# Refining a minibinder against a Gemella N-acetyltransferase

The target was an N-acetyltransferase from Gemella, or possibly one domain of it. Its binding site combined a helical face, a glycine-rich loop and nearby strand residues. All structures and effects on binding described here were calculated, not measured in the laboratory.

Target sequence: MEFRLNSTGEKLYFGDNENIANIYLLFPKKSDKVQVITKIYVDEQYRGQGIAGKLMATVVEYANKNNIKLEATCPYAISWFEKNNKDK

Starting binder, 89 residues: MEEYYMKINDDDAMVIIKDDDVQFVIVYLKSEEKYKKLKDYARKNFPKQKVYGRENYDGYNLVIIDTEGLSEEEIEEIVKKVEEFVKSQ

Co-folded model of the target and the binder:
């Protein structure tokens, strides 16, 4: 499963069209080097595949490569960071 | 991913997360005192569950209870006990 980044660098999604994606993660820019994970959506038909965790791993890899500090307001992302001992 | 929001009182709320690889009960508390008390209560009363804390998260203090492996009934019992405890503070 390959995720795409939208043109503004603030959304990871699956499929060809970000506007109708059934799997996505929103992480809008807070400042020049800080982005905030605000939402993770995985449609019910895709449950049981660990996709939310894959979205998190992807956004963390992207952020590391681009020297972006990630913060989170989304409850899933907060819990994921606590479980994986990643300080944000 | 399923997220269930539940208001506890004017200041405090709970979010229950159920997903394929993680299940959490996350308690949002404005009071630092309630945060410390709930964290201690949860660790004592749910000793098999990992309990995490995060302070100063957007005006809230969070107690995060990992409920992985628990049945829906077991999670409901945790939610009920947490709600009762927070309301009593």
């Amino acid at each position: 499963m390959e995720f795409r980044l939208n043109s503004t660098g603030e959304k990871l999604y699956f499929g060809d069209n970000e506007n109708i994606a059934n799997i996505y993660l929103l992480f809008p820019k807070k400042s020049d080097k800080v982005q905030v994970i605000t939402k993770i959506y995985v449609d019910e038909q895709y449950r049981g595949q660990g996709i939310a965790g894959k979205l998190m791993a992807t956004v963390v890899e992207y952020a590391n490569k681009n020297n972006i500090k990630l913060e989170a307001t989304c409850p899933y992302a907060i819990s994921w960071f606590e479980k994986n001992n990643k300080d944000k | 991913m399923e997220e269930y929001y539940m208001k506890i009182n004017d200041d405090d709320a709970m979010v229950i997360i159920k997903d394929d690889d993680v299940q959490f009960v996350i308690v949002y508390l404005k009071s630092e005192e309630k945060y410390k008390k709930l964290k201690d209560y949860a660790r004592k009363n749910f000793p098999k569950q990992k309990v995490y804390g995060r302070e100063n998260y957007d005006g809230y203090n969070l107690v995060i209870i990992d409920t992985e492996g628990l049945s829906e009934e077991e999670i409901e019992e945790i939610v009920k006990k947490v709600e009762e405890f927070v309301k009593s503070q």

The binder met this site mostly through its β-strands. Each variant was built on the best design so far, called the incumbent, and compared with it. Mutations were carried forward only when a variant replaced the incumbent.

## Strands facing the target helix

I17Y changed an isoleucine on binder strand 2 that rested against target P75 and Y76. The variant was predicted to bind worse. It could not be placed reliably on the target, so its contacts were unknown, though tyrosine may have been too bulky beside those two rings.

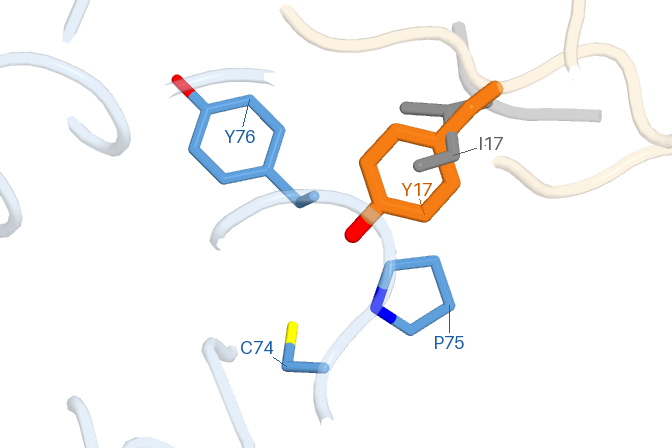
I17Y near target C74, P75 and Y76, with the old side chain in gray, the new one in orange and target residues in blue. These views use one predicted model apiece and draw its polar contacts as dashes; only those that persist from model to model count as bonds in the text.

On strand 3, I26T replaced another isoleucine touching target P75. Predicted binding was about the same, and the incumbent stayed. The threonine formed a hydrogen bond with target S79, which may have offset the lost nonpolar contact.

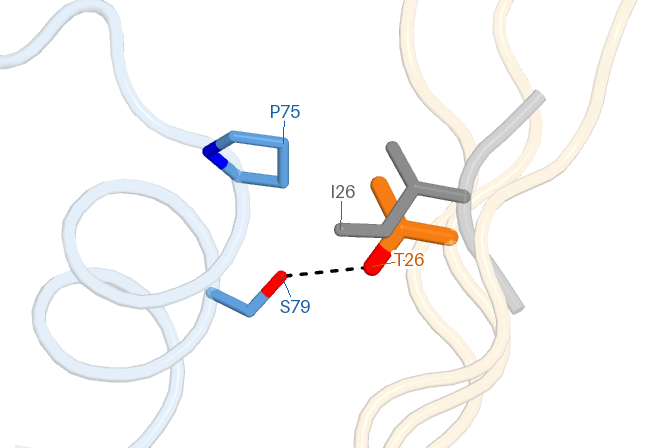
I26T beside target P75 and S79.

I17L, R54L and I64F came together. Binder I17 lay against target P75 and Y76, R54 on strand 4 grazed target I78 and E82, and I64 on strand 5 touched target E82. This combination ranked worse. With no dependable model of the complex, the loss could not be traced to any one mutation.

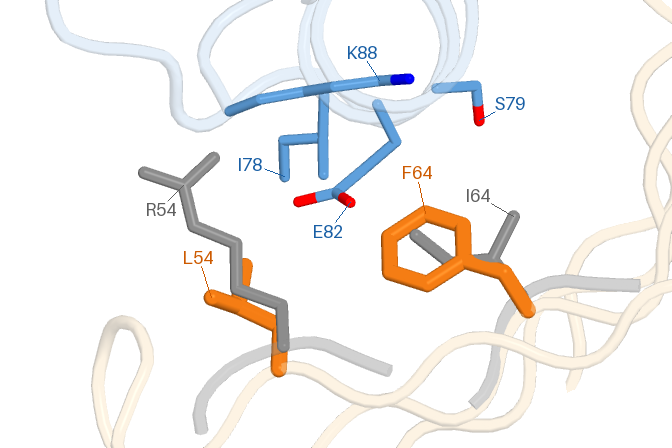
I64F and R54L near target I78, S79 and E82.

## The glycine-rich loop and its neighbors

D20E was paired with I64L. The binder's loop residue D20 touched target G48 and hydrogen-bonded to the backbone of target Q49 and G50, while binder I64 met target E82. Predicted affinity was far higher, and this variant became the incumbent.

The new glutamate hydrogen-bonded to the backbone of target G48 and Q49 and lay against G48 and G50, whereas the leucine only brushed target I78. Elsewhere, binder D19 gained a hydrogen bond to target Y76, and binder V22 gained contact with target S79 and W80. The longer acid may have let the binder settle against the helix while still reaching the loop, but neither mutation was tested alone.

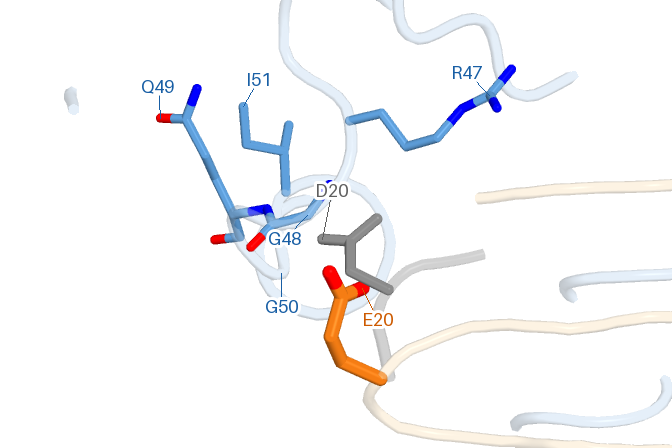
D20E alongside the target segment from R47 to I51.

The next variant combined E20R, V22L and D58E. Binder E20 held those backbone hydrogen bonds, V22 on strand 3 touched target Y76, S79, W80 and K83, and binder D58, in a loop, had no lasting contact. The trio was predicted to improve binding and was carried forward.

The arginine rested on target Q49 and G50 without the hydrogen bonds, the leucine kept valine's partners, and the glutamate skimmed target T73. Binder L64 also reached target S79. Leucine may have filled the space along the helix more completely, although its share of the gain could not be separated.

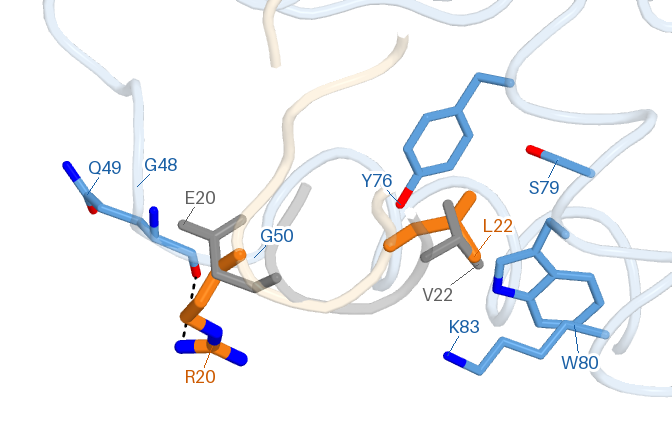
V22L and E20R with target G48, Q49, G50, Y76, S79, W80 and K83.

R20Y then put an aromatic ring where the arginine had touched target Q49 and G50. Predicted binding was weaker. Tyrosine kept both contacts and added target G48, so lost contacts were not the explanation. Perhaps a flexible, charged side chain suited this polar loop better than a rigid ring.

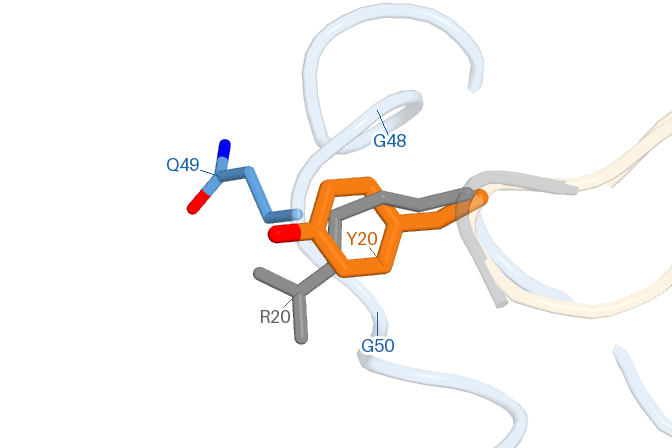
R20Y next to target G48, Q49 and G50.

## Around the target's R47 and K83

E2D shortened a strand 1 glutamate that lay against target R47 and formed a salt bridge with it. The variant ranked about level with the incumbent and was not kept. Aspartate preserved both interactions, suggesting that the flexible arginine could accommodate either length of acid.

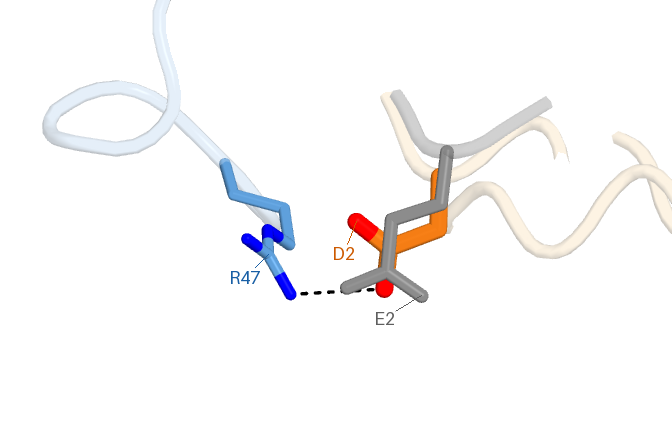
E2D facing target R47.

E68T removed the charge from a binder loop residue that formed a salt bridge with target K83. Predicted affinity hardly moved, and E68 was retained. Threonine hydrogen-bonded to the same lysine, while binder L22 lost touch with it. This salt bridge seemed replaceable, possibly because binder D66 also paired with target K83.

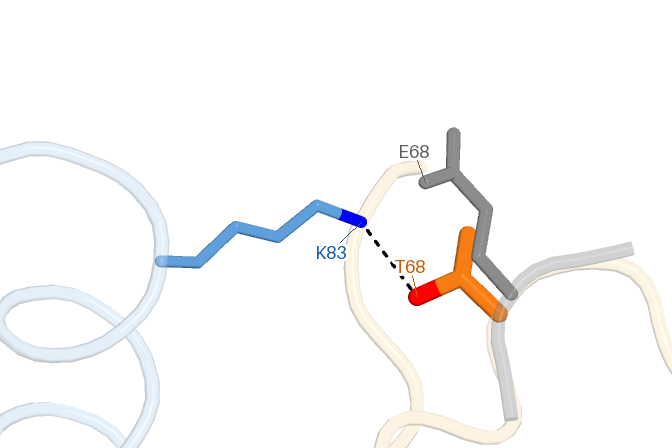
E68T beside target K83.

E2Q and F24Q altered two binder residues at once: the glutamate paired with target R47, and a strand 3 phenylalanine lying against target S79 and K83. Together they were predicted to impair binding severely. No trustworthy bound arrangement emerged. Losing the negative charge, the broad aromatic surface or both could have been responsible.

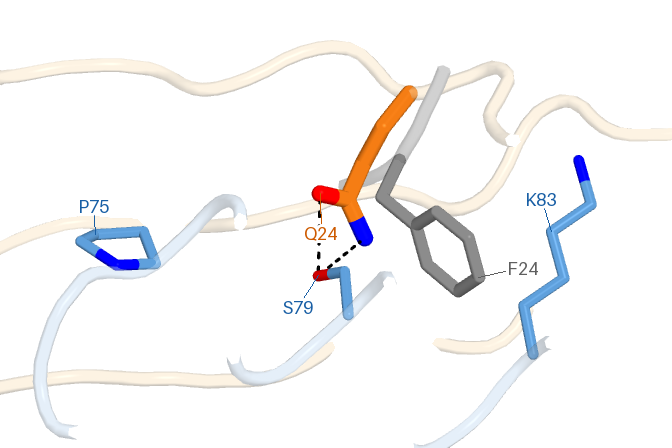
F24Q near target P75, S79 and K83.

## The start of the helix and the adjoining backbone

D19Y replaced a strand 2 aspartate that touched and hydrogen-bonded to target Y76. The variant ranked far worse. The new tyrosine contacted target A52 and Y76, and binder D21 took over the hydrogen bond, but binder M1 lost its contacts with target I40, A52 and Y76. The ring probably displaced the methionine from that hydrophobic patch.

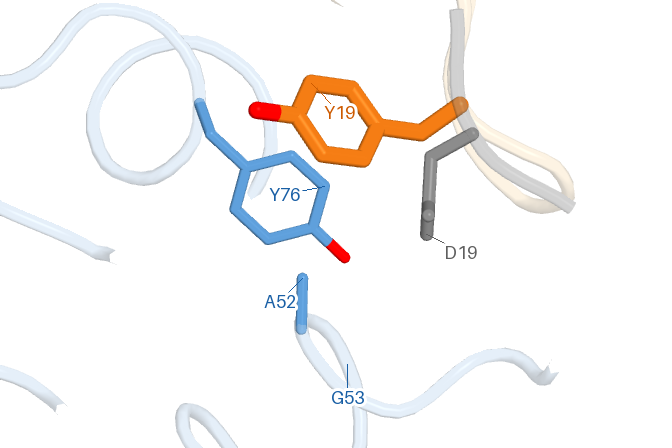
D19Y with target A52, G53 and Y76.

On strand 4, Y57I replaced a tyrosine that hydrogen-bonded to the backbone of target A72 and T73 and leaned on T73 and I78. This design was predicted to bind better and became the incumbent. Isoleucine made only glancing contact with those residues, and binder E3 drew back from target P75. The contacts did not explain the gain, though the larger tyrosine may have hindered the fit elsewhere.

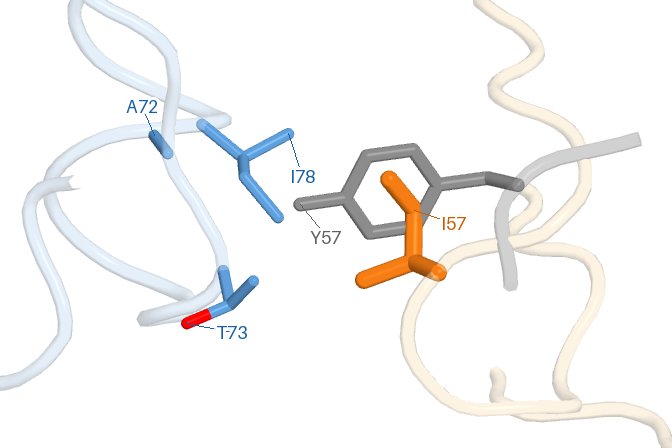
Y57I near target A72, T73 and I78.

E3M changed a strand 1 glutamate that now only grazed target P75 and Y76. Predicted binding was essentially unchanged, so the mutation was dropped. Methionine settled against target P75, but that extra contact apparently added little.

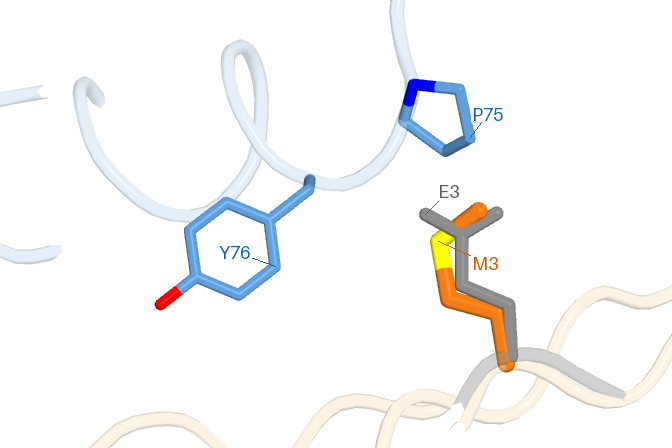
E3M beside target P75 and Y76.

## The binder's sheet and surrounding loops

F24L and E58D made two binder side chains smaller. F24 had rested on target S79 and K83, and E58 on target T73. Predicted affinity was much lower.

The leucine retained only target S79, and the aspartate scarcely reached target T73. Binder V15 and I17 also lost target P75, and binder L64 lost target S79. Since both variants that replaced F24 fared badly, its ring may have helped seat the sheet on the helix, but each carried a second mutation.

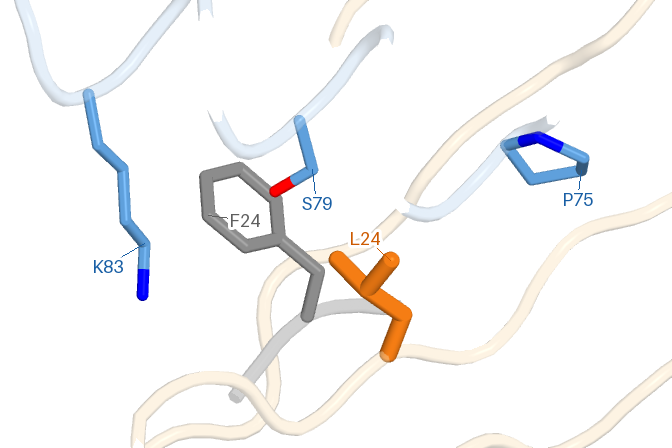
F24L with target P75, S79 and K83.

Q49S changed the binder's own Q49, a loop residue with no persistent target contact. The ranking was about the same, and the incumbent stayed. Serine likewise made no stable contact, which probably explained the indifference, although binder R20 picked up a contact with the target's Q49.

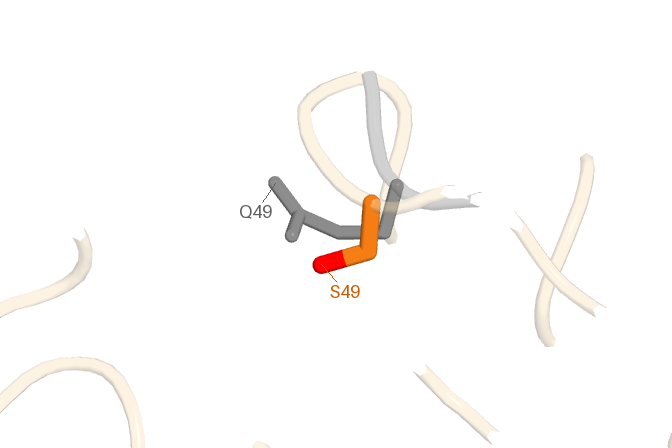
Q49S on the binder, with no target residue near enough to be drawn.

I17H introduced a polar ring where isoleucine lay against target P75 and Y76. Predicted binding was far weaker. Histidine kept target Y76 and hydrogen-bonded to target S79, but it no longer touched the proline, and binder R20 lost target G50. The new hydrogen bond apparently could not make up for isoleucine's nonpolar fit.

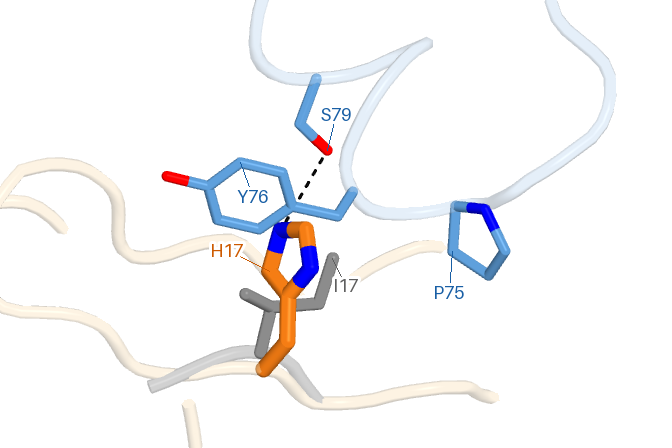
I17H near target P75, Y76 and S79.

M1W and I17Y enlarged the binder's N-terminal methionine, which touched target I40, A52 and Y76, and the isoleucine against target P75 and Y76. The pair was predicted to bind much worse.

Tryptophan kept methionine's partners, while tyrosine held only target P75. Binder E2 no longer lay against target R47, binder V15 lost target P75, and binder R54 lost a salt bridge with target D87. The added bulk may have shifted the whole binder. I17Y alone had ranked worse in the starting design, so it likely contributed, while the effect of M1W remained uncertain.

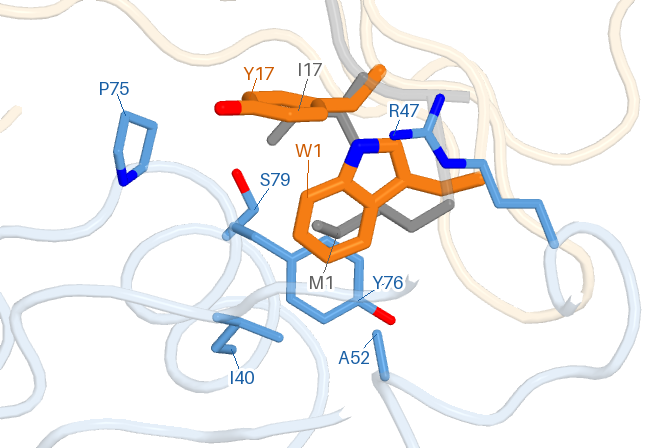
M1W and I17Y with target I40, R47, A52, P75, Y76 and S79.

## The whole interface

The best design was the incumbent established by Y57I. It differed from the start by D20R, V22L, Y57I, D58E and I64L, and its predicted binding was far stronger.

Final binder: MEEYYMKINDDDAMVIIKDRDLQFVIVYLKSEEKYKKLKDYARKNFPKQKVYGRENIEGYNLVLIDTEGLSEEEIEEIVKKVEEFVKSQ

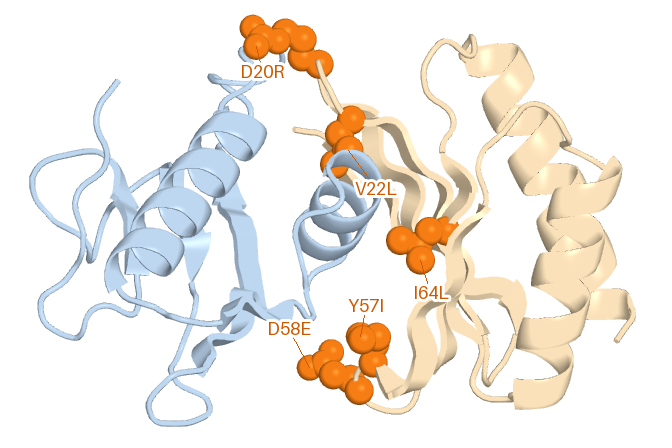
The final complex, with the target in pale blue, the binder in pale orange and side chains that differ from the start as orange spheres.

The predictions favored a largely nonpolar binder face along the target helix. Binder V15, I17 and I26 covered target P75, binder L22 and F24 spanned the stretch from target Y76 to K83, and binder L64 met target I78 and S79. Isoleucine was preferred at position 17, and the evidence for phenylalanine at 24 and leucine at 22 and 64 came only from combined mutations. Around target Y76, the favored arrangement kept binder M1 and a small hydrogen-bonding residue at 19.

Charged residues bordered this face. Either acid served at binder position 2 against target R47, binder R54 paired with target E82 and D87, and binder D66 and E68 paired with target K83. The better-ranked designs had a long, flexible side chain at binder position 20, isoleucine outranked tyrosine at 57, and threonine was tolerated at 26 and 68. The predictions argued against rings at binder positions 17, 19 and 20 and, less conclusively, against giving up the ring at 24.